# Substitutions in a minibinder against an Enterobacterales phage related protein

Target, a phage related protein from Enterobacterales: MANKHLHLNLKGEYFHAIRAGKKVEEYRLYNEYWRKRLEGREYTRLIIKWGYPSDDEKDRIIVLPYMGYEIKLIQHPLFGPDPVKVFAIKCDIYWQYRF

Starting binder, 69 residues: EEEFIRIFREIMREAGANLSRERARKLYRMFLEFLRAQNLPMPRSREEVEETFLEMLDYYLPGSEFSIQ

The site centred on a hydrophobic patch formed by target Leu29, Ile74, Leu78, Phe79 and Val84, bordered by polar residues such as Lys11 and Arg28. The binder met it with three helices and a C-terminal loop. All structures and binding effects were computed rather than measured, reflecting a structure prediction model's assessment of the interface. Each variant was built from and compared with the template, the best design up to that point.

## Helix 3 and the C-terminal loop

Together, L57A, P62G, S64D and F66L left predicted affinity about the same and were not kept. Binder residue 57 exchanged target Phe79 for Leu29, and the backbone hydrogen bond of residue 62 moved from target Lys23 to Tyr14. Binder residue 66 lost its backbone pairing with target Gln75 but lay against it. Gains and losses may have balanced.

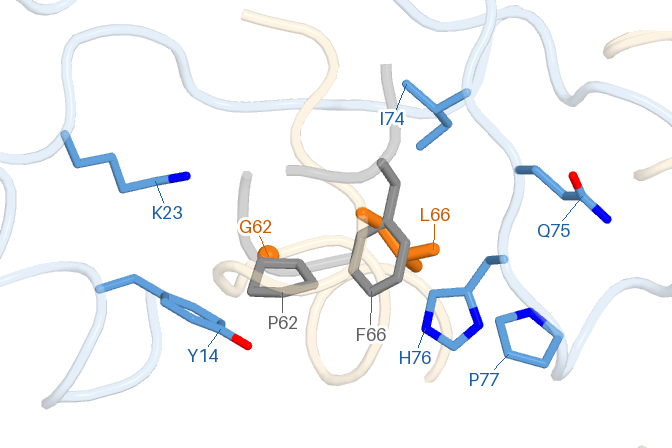
F66L and P62G near target Tyr14, Lys23 and Gln75, with old side chains gray, new ones orange and target residues blue. Here and below, any dashes link polar atoms that lie close in one sampled model; some don't hold up in repeat predictions, and the text doesn't count them.

With Y60A and S67E, computed binding went up, and this variant became the template. Binder Ala60 gave up the tyrosine's contact with target Leu78, while Glu67 formed a salt bridge with target Lys72. That charge pair may have outweighed repulsion from nearby target Glu25, although neither substitution was tested alone.

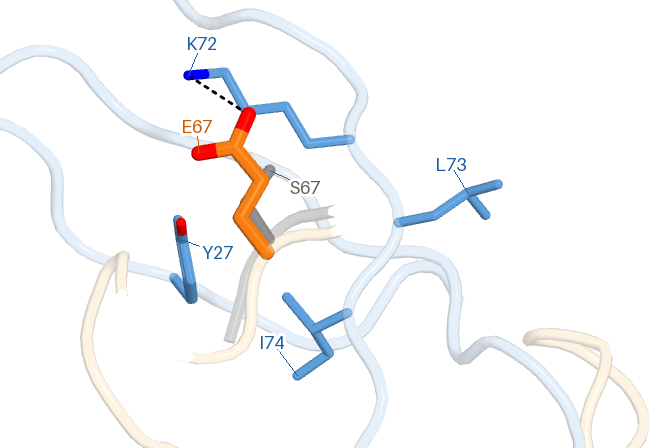
S67E beside target Tyr27, Lys72, Leu73 and Ile74.

The variant carrying N18S, L54P and E55R was a poorer predicted binder and could not be placed reliably. In the template, binder Leu54 had rested on target Leu29, Asn31 and Tyr33, while binder Asn18 and Glu55 had hydrogen-bonded to target Asp82 and Tyr52, respectively. Proline, lacking an amide hydrogen, may have disrupted helix 3.

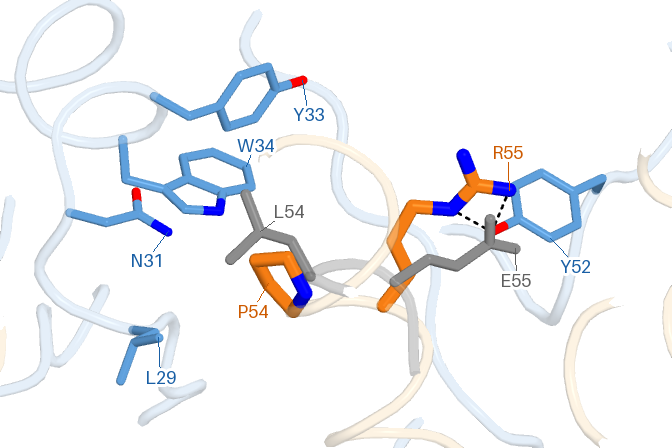
L54P and E55R near target Leu29, Tyr33 and Tyr52.

Predicted affinity was far lower with R23E, L61P and I68F. No dependable binding mode emerged. Binder Arg23 and Leu61 had both contacted target Phe79, and binder Ile68 had paired with the backbone of target Leu73. A charge reversal and a helical proline beside the patch were both plausible causes.

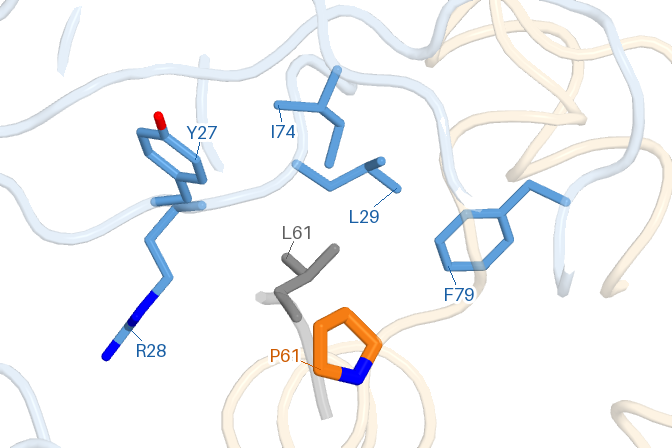
L61P, laid onto the template's pose, near target Tyr27, Arg28 and Phe79.

I11S, A15W, F66R and E67W were jointly predicted to diminish binding greatly, leaving the binder's position uncertain. Binder Ala15 had sat against target Leu29 with its backbone bonded to target Lys85, an approach probably too close for tryptophan. Binder Trp67 also could not retain the salt bridge to target Lys72.

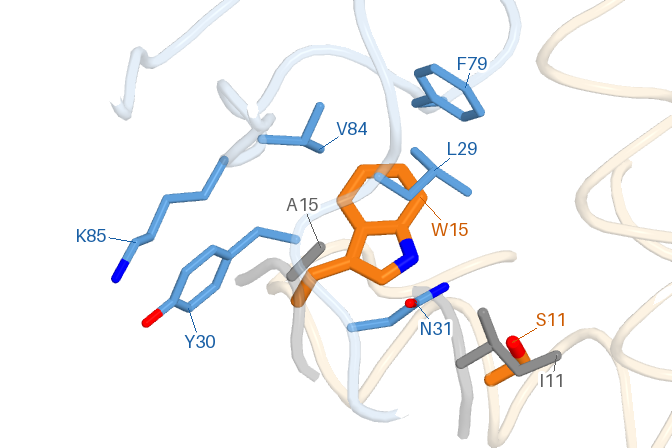
A15W and I11S near target Leu29, Asn31 and Lys85.

## The surface from target Phe79 to Lys11

V49I, L57V, L61I and P62G gave a better predicted binder and were carried forward. Binder Val57 stayed on target Phe79, while Ile61 kept target Tyr27 and Phe79 and exchanged Arg28 for Ile74. The backbone of binder Gly62 bonded to target Lys23; binder Ile49 made no lasting contact. Isoleucine followed by a flexible glycine may have fitted the patch more closely.

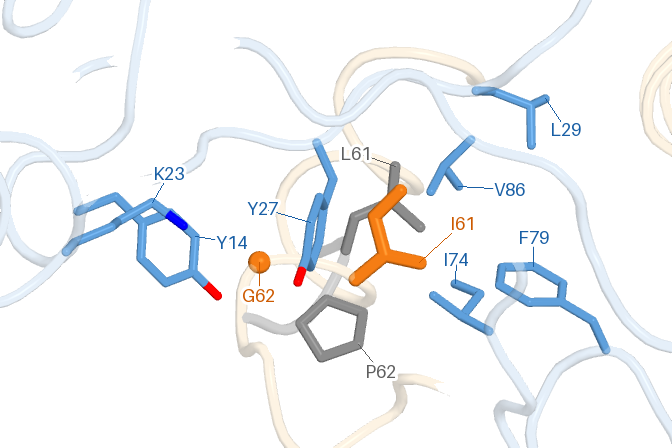
L61I and P62G among target Lys23, Tyr27, Ile74 and Phe79.

Computed binding went down with N18E, R23Y and L27Q. The binder lost hydrogen bonds from residue 18 to target Asp82 and from residue 23 to the backbone of target Pro77. Binder residues 23 and 27 both left target Phe79, and a new bond from Gln27 to the backbone of target Leu78 apparently did not compensate.

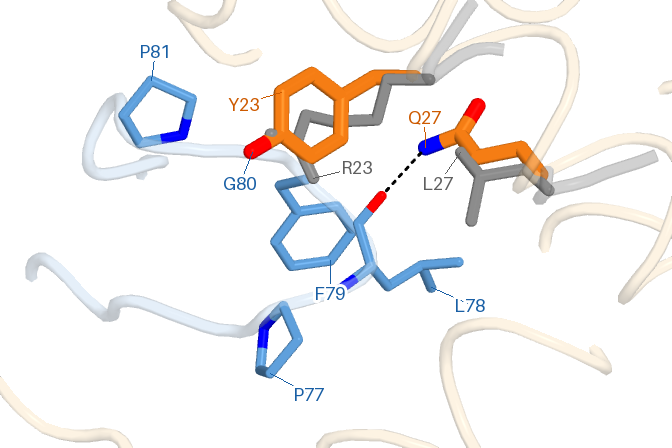
R23Y and L27Q along target Pro77 to Pro81.

A24L, Q38K and Y59S were predicted to boost binding and entered the template. Binder Leu24 and Lys38 lay outside the interface. Ser59 lost the tyrosine's packing against target Lys11 but hydrogen-bonded to it through both side chain and backbone. The binder shifted, its Glu14 gaining a salt bridge to target Arg35 and its Val57 and Asp58 engaging target Leu29. The benefit may have come from this broader repositioning.

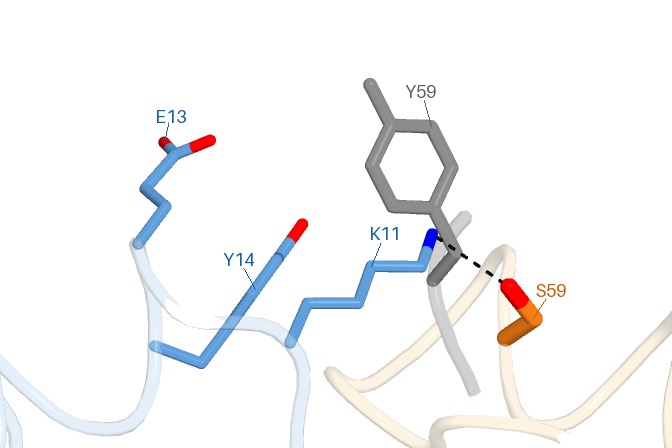
Y59S beside target Lys11, Glu13 and Tyr14.

A far poorer predicted binder resulted from I61W, E65S and F66M. Binder Trp61 still occupied the patch, but the binder moved. Residue 65 lost its hydrogen bonds to target Asn9 and Tyr52, binder Glu14 its salt bridge, and binder Asp58 its bonds to target Leu29 and Trp34. The bulky ring may have displaced these polar anchors.

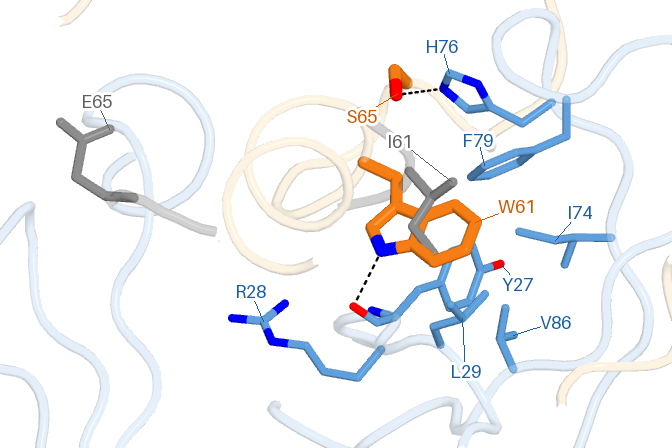
I61W and E65S with target Tyr27, Leu29, His76 and Phe79.

Predicted affinity was lower after L54T and G63R. Binder Thr54 hydrogen-bonded to target Asn31 but lost the leucine's hydrophobic contacts with target Leu29 and Trp34. In a shifted pose, binder Arg63 lacked the glycine's backbone bonds to target Lys11 and Glu26, which perhaps required a conformation most accessible to glycine.

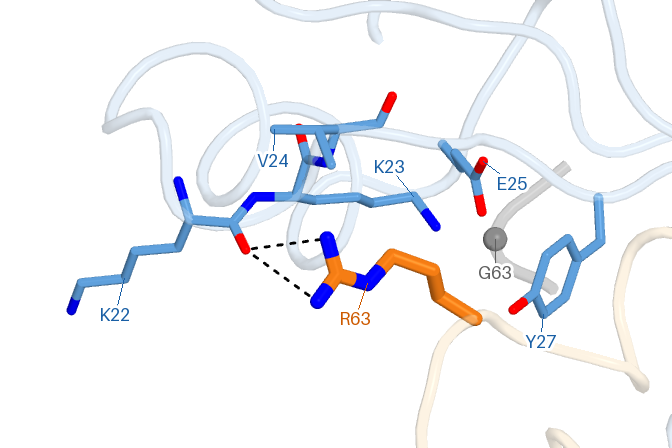
G63R, with the old binder laid onto the new pose, near target Lys23, Glu25 and Tyr27.

The combination of A15W, R23I and G62W was predicted to be very harmful, and no trustworthy complex was obtained. It replaced binder Arg23, which had contacted target Phe79, and put large rings at two small positions near the target. Both variants containing A15W fared badly, consistent with crowding, but neither isolated it.

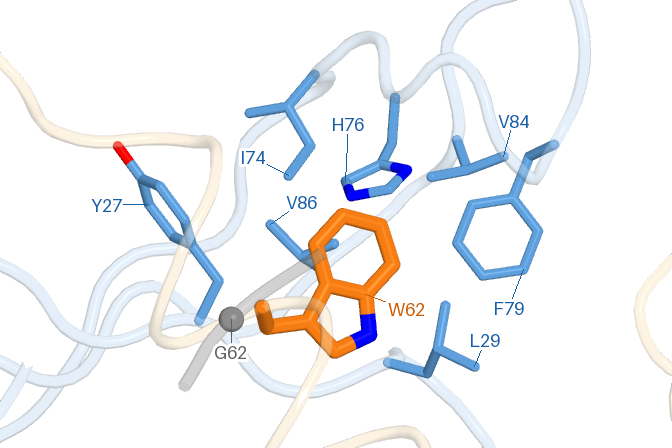
G62W with target Tyr27, Ile74, His76 and Phe79.

## The rim and outer surface

R21Y alone was predicted to be harmless but offered no clear gain, so the template stood. Neither side chain at this helix 2 position engaged the target, which probably explained the indifference.

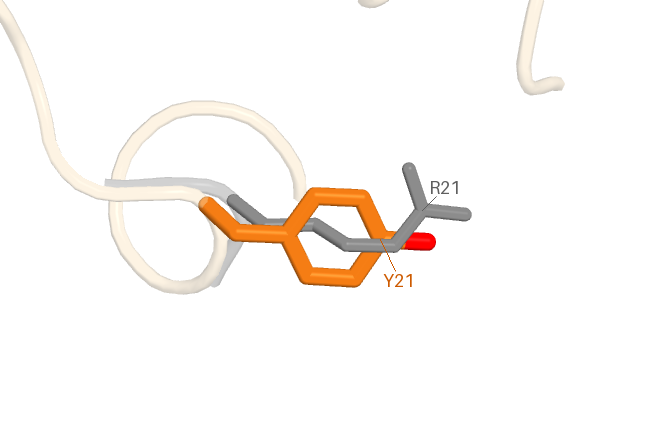
R21Y, with no target residue near enough to draw.

Predicted affinity was higher with E1M, E50M and E55G, which were retained. None of these binder positions held a stable target contact before or after. Elsewhere, binder Glu14 gained contact with target Tyr30, and binder Glu67 lost a backbone bond to target Tyr52. The binder became less negative, but the contacts did not explain the result.

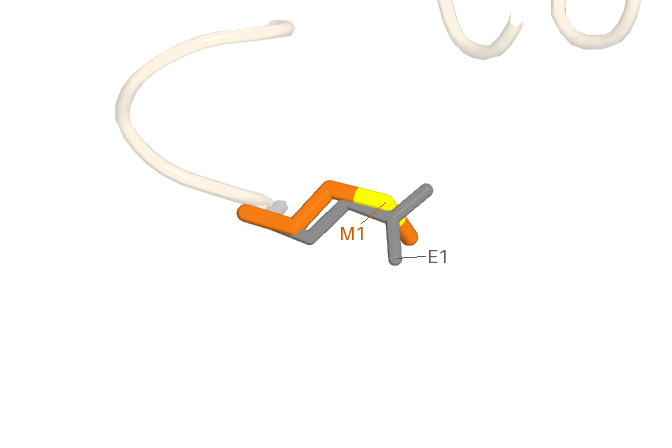
E1M, with no target residue within drawing range.

S64A left computed binding essentially unchanged and was not adopted. Serine and alanine alike only grazed target Asn9, Leu10, Lys11, Glu26 and Arg28, suggesting that the hydroxyl at this loop position contributed little.

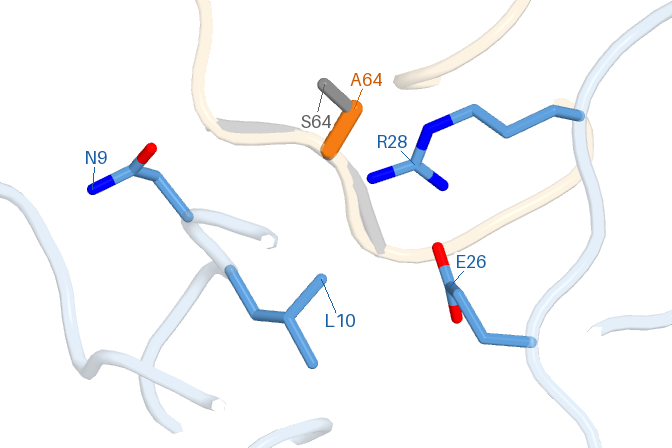
S64A near target Asn9, Leu10, Glu26 and Arg28.

## Packing around target Leu78 and Phe79

M30A, in helix 2, was predicted to be helpful and joined the template. Alanine largely surrendered the methionine's contact with target Leu78. However, binder Leu27 now reached target Phe79, binder Leu54 met target Trp34, and binder Glu67 regained its bond to target Tyr52. The shorter side chain may have let the binder settle more closely.

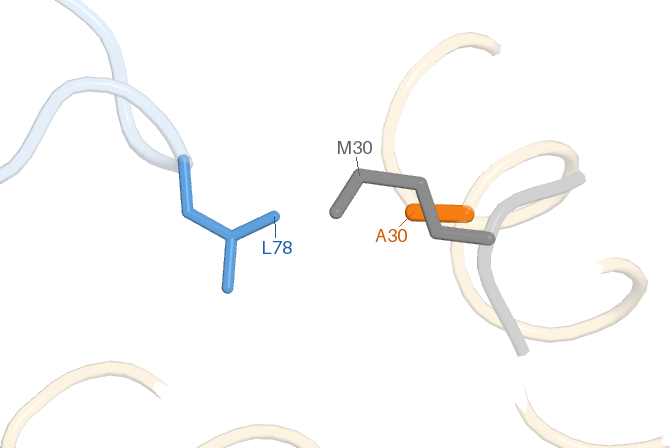
M30A beside target Leu78.

Computed binding went down sharply with I61W alone. Binder Trp61 kept most of the isoleucine's partners and added target Val84 and Val86, but lost target Arg28, while binder Leu54 parted from target Trp34. Touching more of the patch did not mean fitting it better; the ring was probably too large.

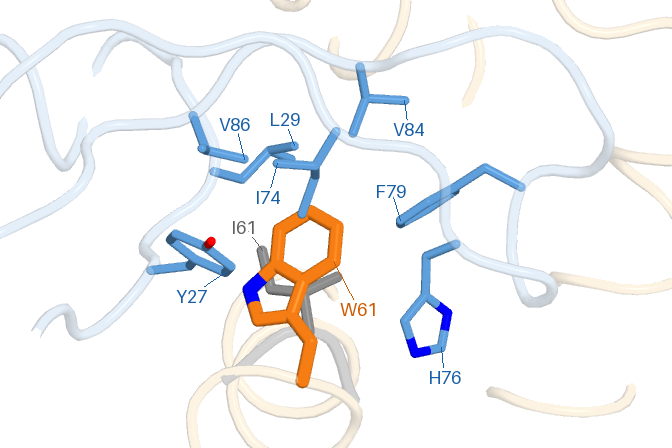
I61W among target Tyr27, Leu29, Phe79, Val84 and Val86.

I11M, M12E, F66A and E67D produced a much poorer predicted binder. Binder Met12 had nestled against target Leu29, Phe79 and Val84, whereas Glu12 merely brushed Phe79, which binder Ile61 also left. Contacts at the other substituted positions changed little, making a charge in the hydrophobic patch the likeliest cause, though it was not isolated.

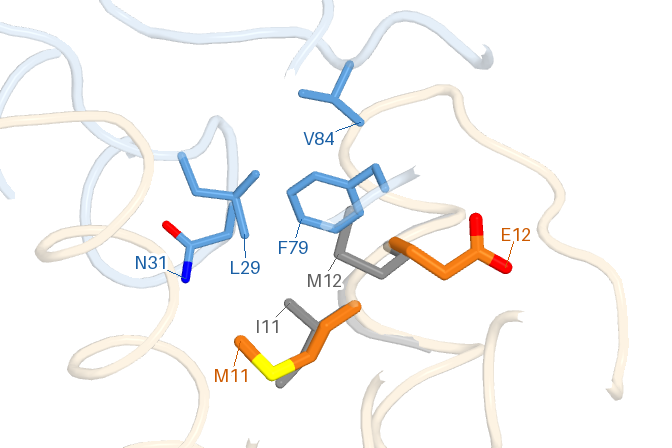
M12E and I11M near target Leu29, Asn31, Phe79 and Val84.

## The whole interface

The best design was the template established by M30A, a far better predicted binder than the start. It carried E1M, A24L, M30A, Q38K, V49I, E50M, E55G, L57V, Y59S, Y60A, L61I, P62G and S67E.

Final sequence: MEEFIRIFREIMREAGANLSRERLRKLYRAFLEFLRAKNLPMPRSREEIMETFLGMVDSAIGGSEFEIQ

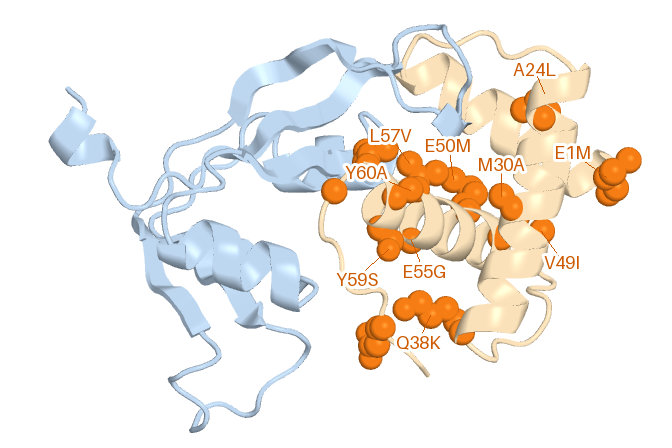
The final complex, with the target pale blue, the binder pale orange and side chains differing from the start as orange spheres.

The predictions favored covering the patch around target Leu29 and Phe79 with medium-sized hydrophobic side chains: binder Met12, Leu19, Leu27, Leu54, Val57 and Ile61. Small residues suited binder positions 15, 30, 59, 60, 62 and 63, although only position 30 was tested alone.

Polar anchors surrounded this core. Binder Glu14 paired with target Arg35, binder Arg23 bonded to target Pro77, binder Asp58 to target Leu29 and Trp34, and binder Ser59 to target Lys11. The backbones of binder Ala15, Gly63 and Glu65 paired with target Lys85, Lys11 and Asn9, respectively.

The predictions most clearly disfavored tryptophan at binder position 61. Combined substitutions also argued against charge at 12, bulk at 15, 62 or 63, polar residues at 27 or 54, replacing Arg23, and proline in helix 3.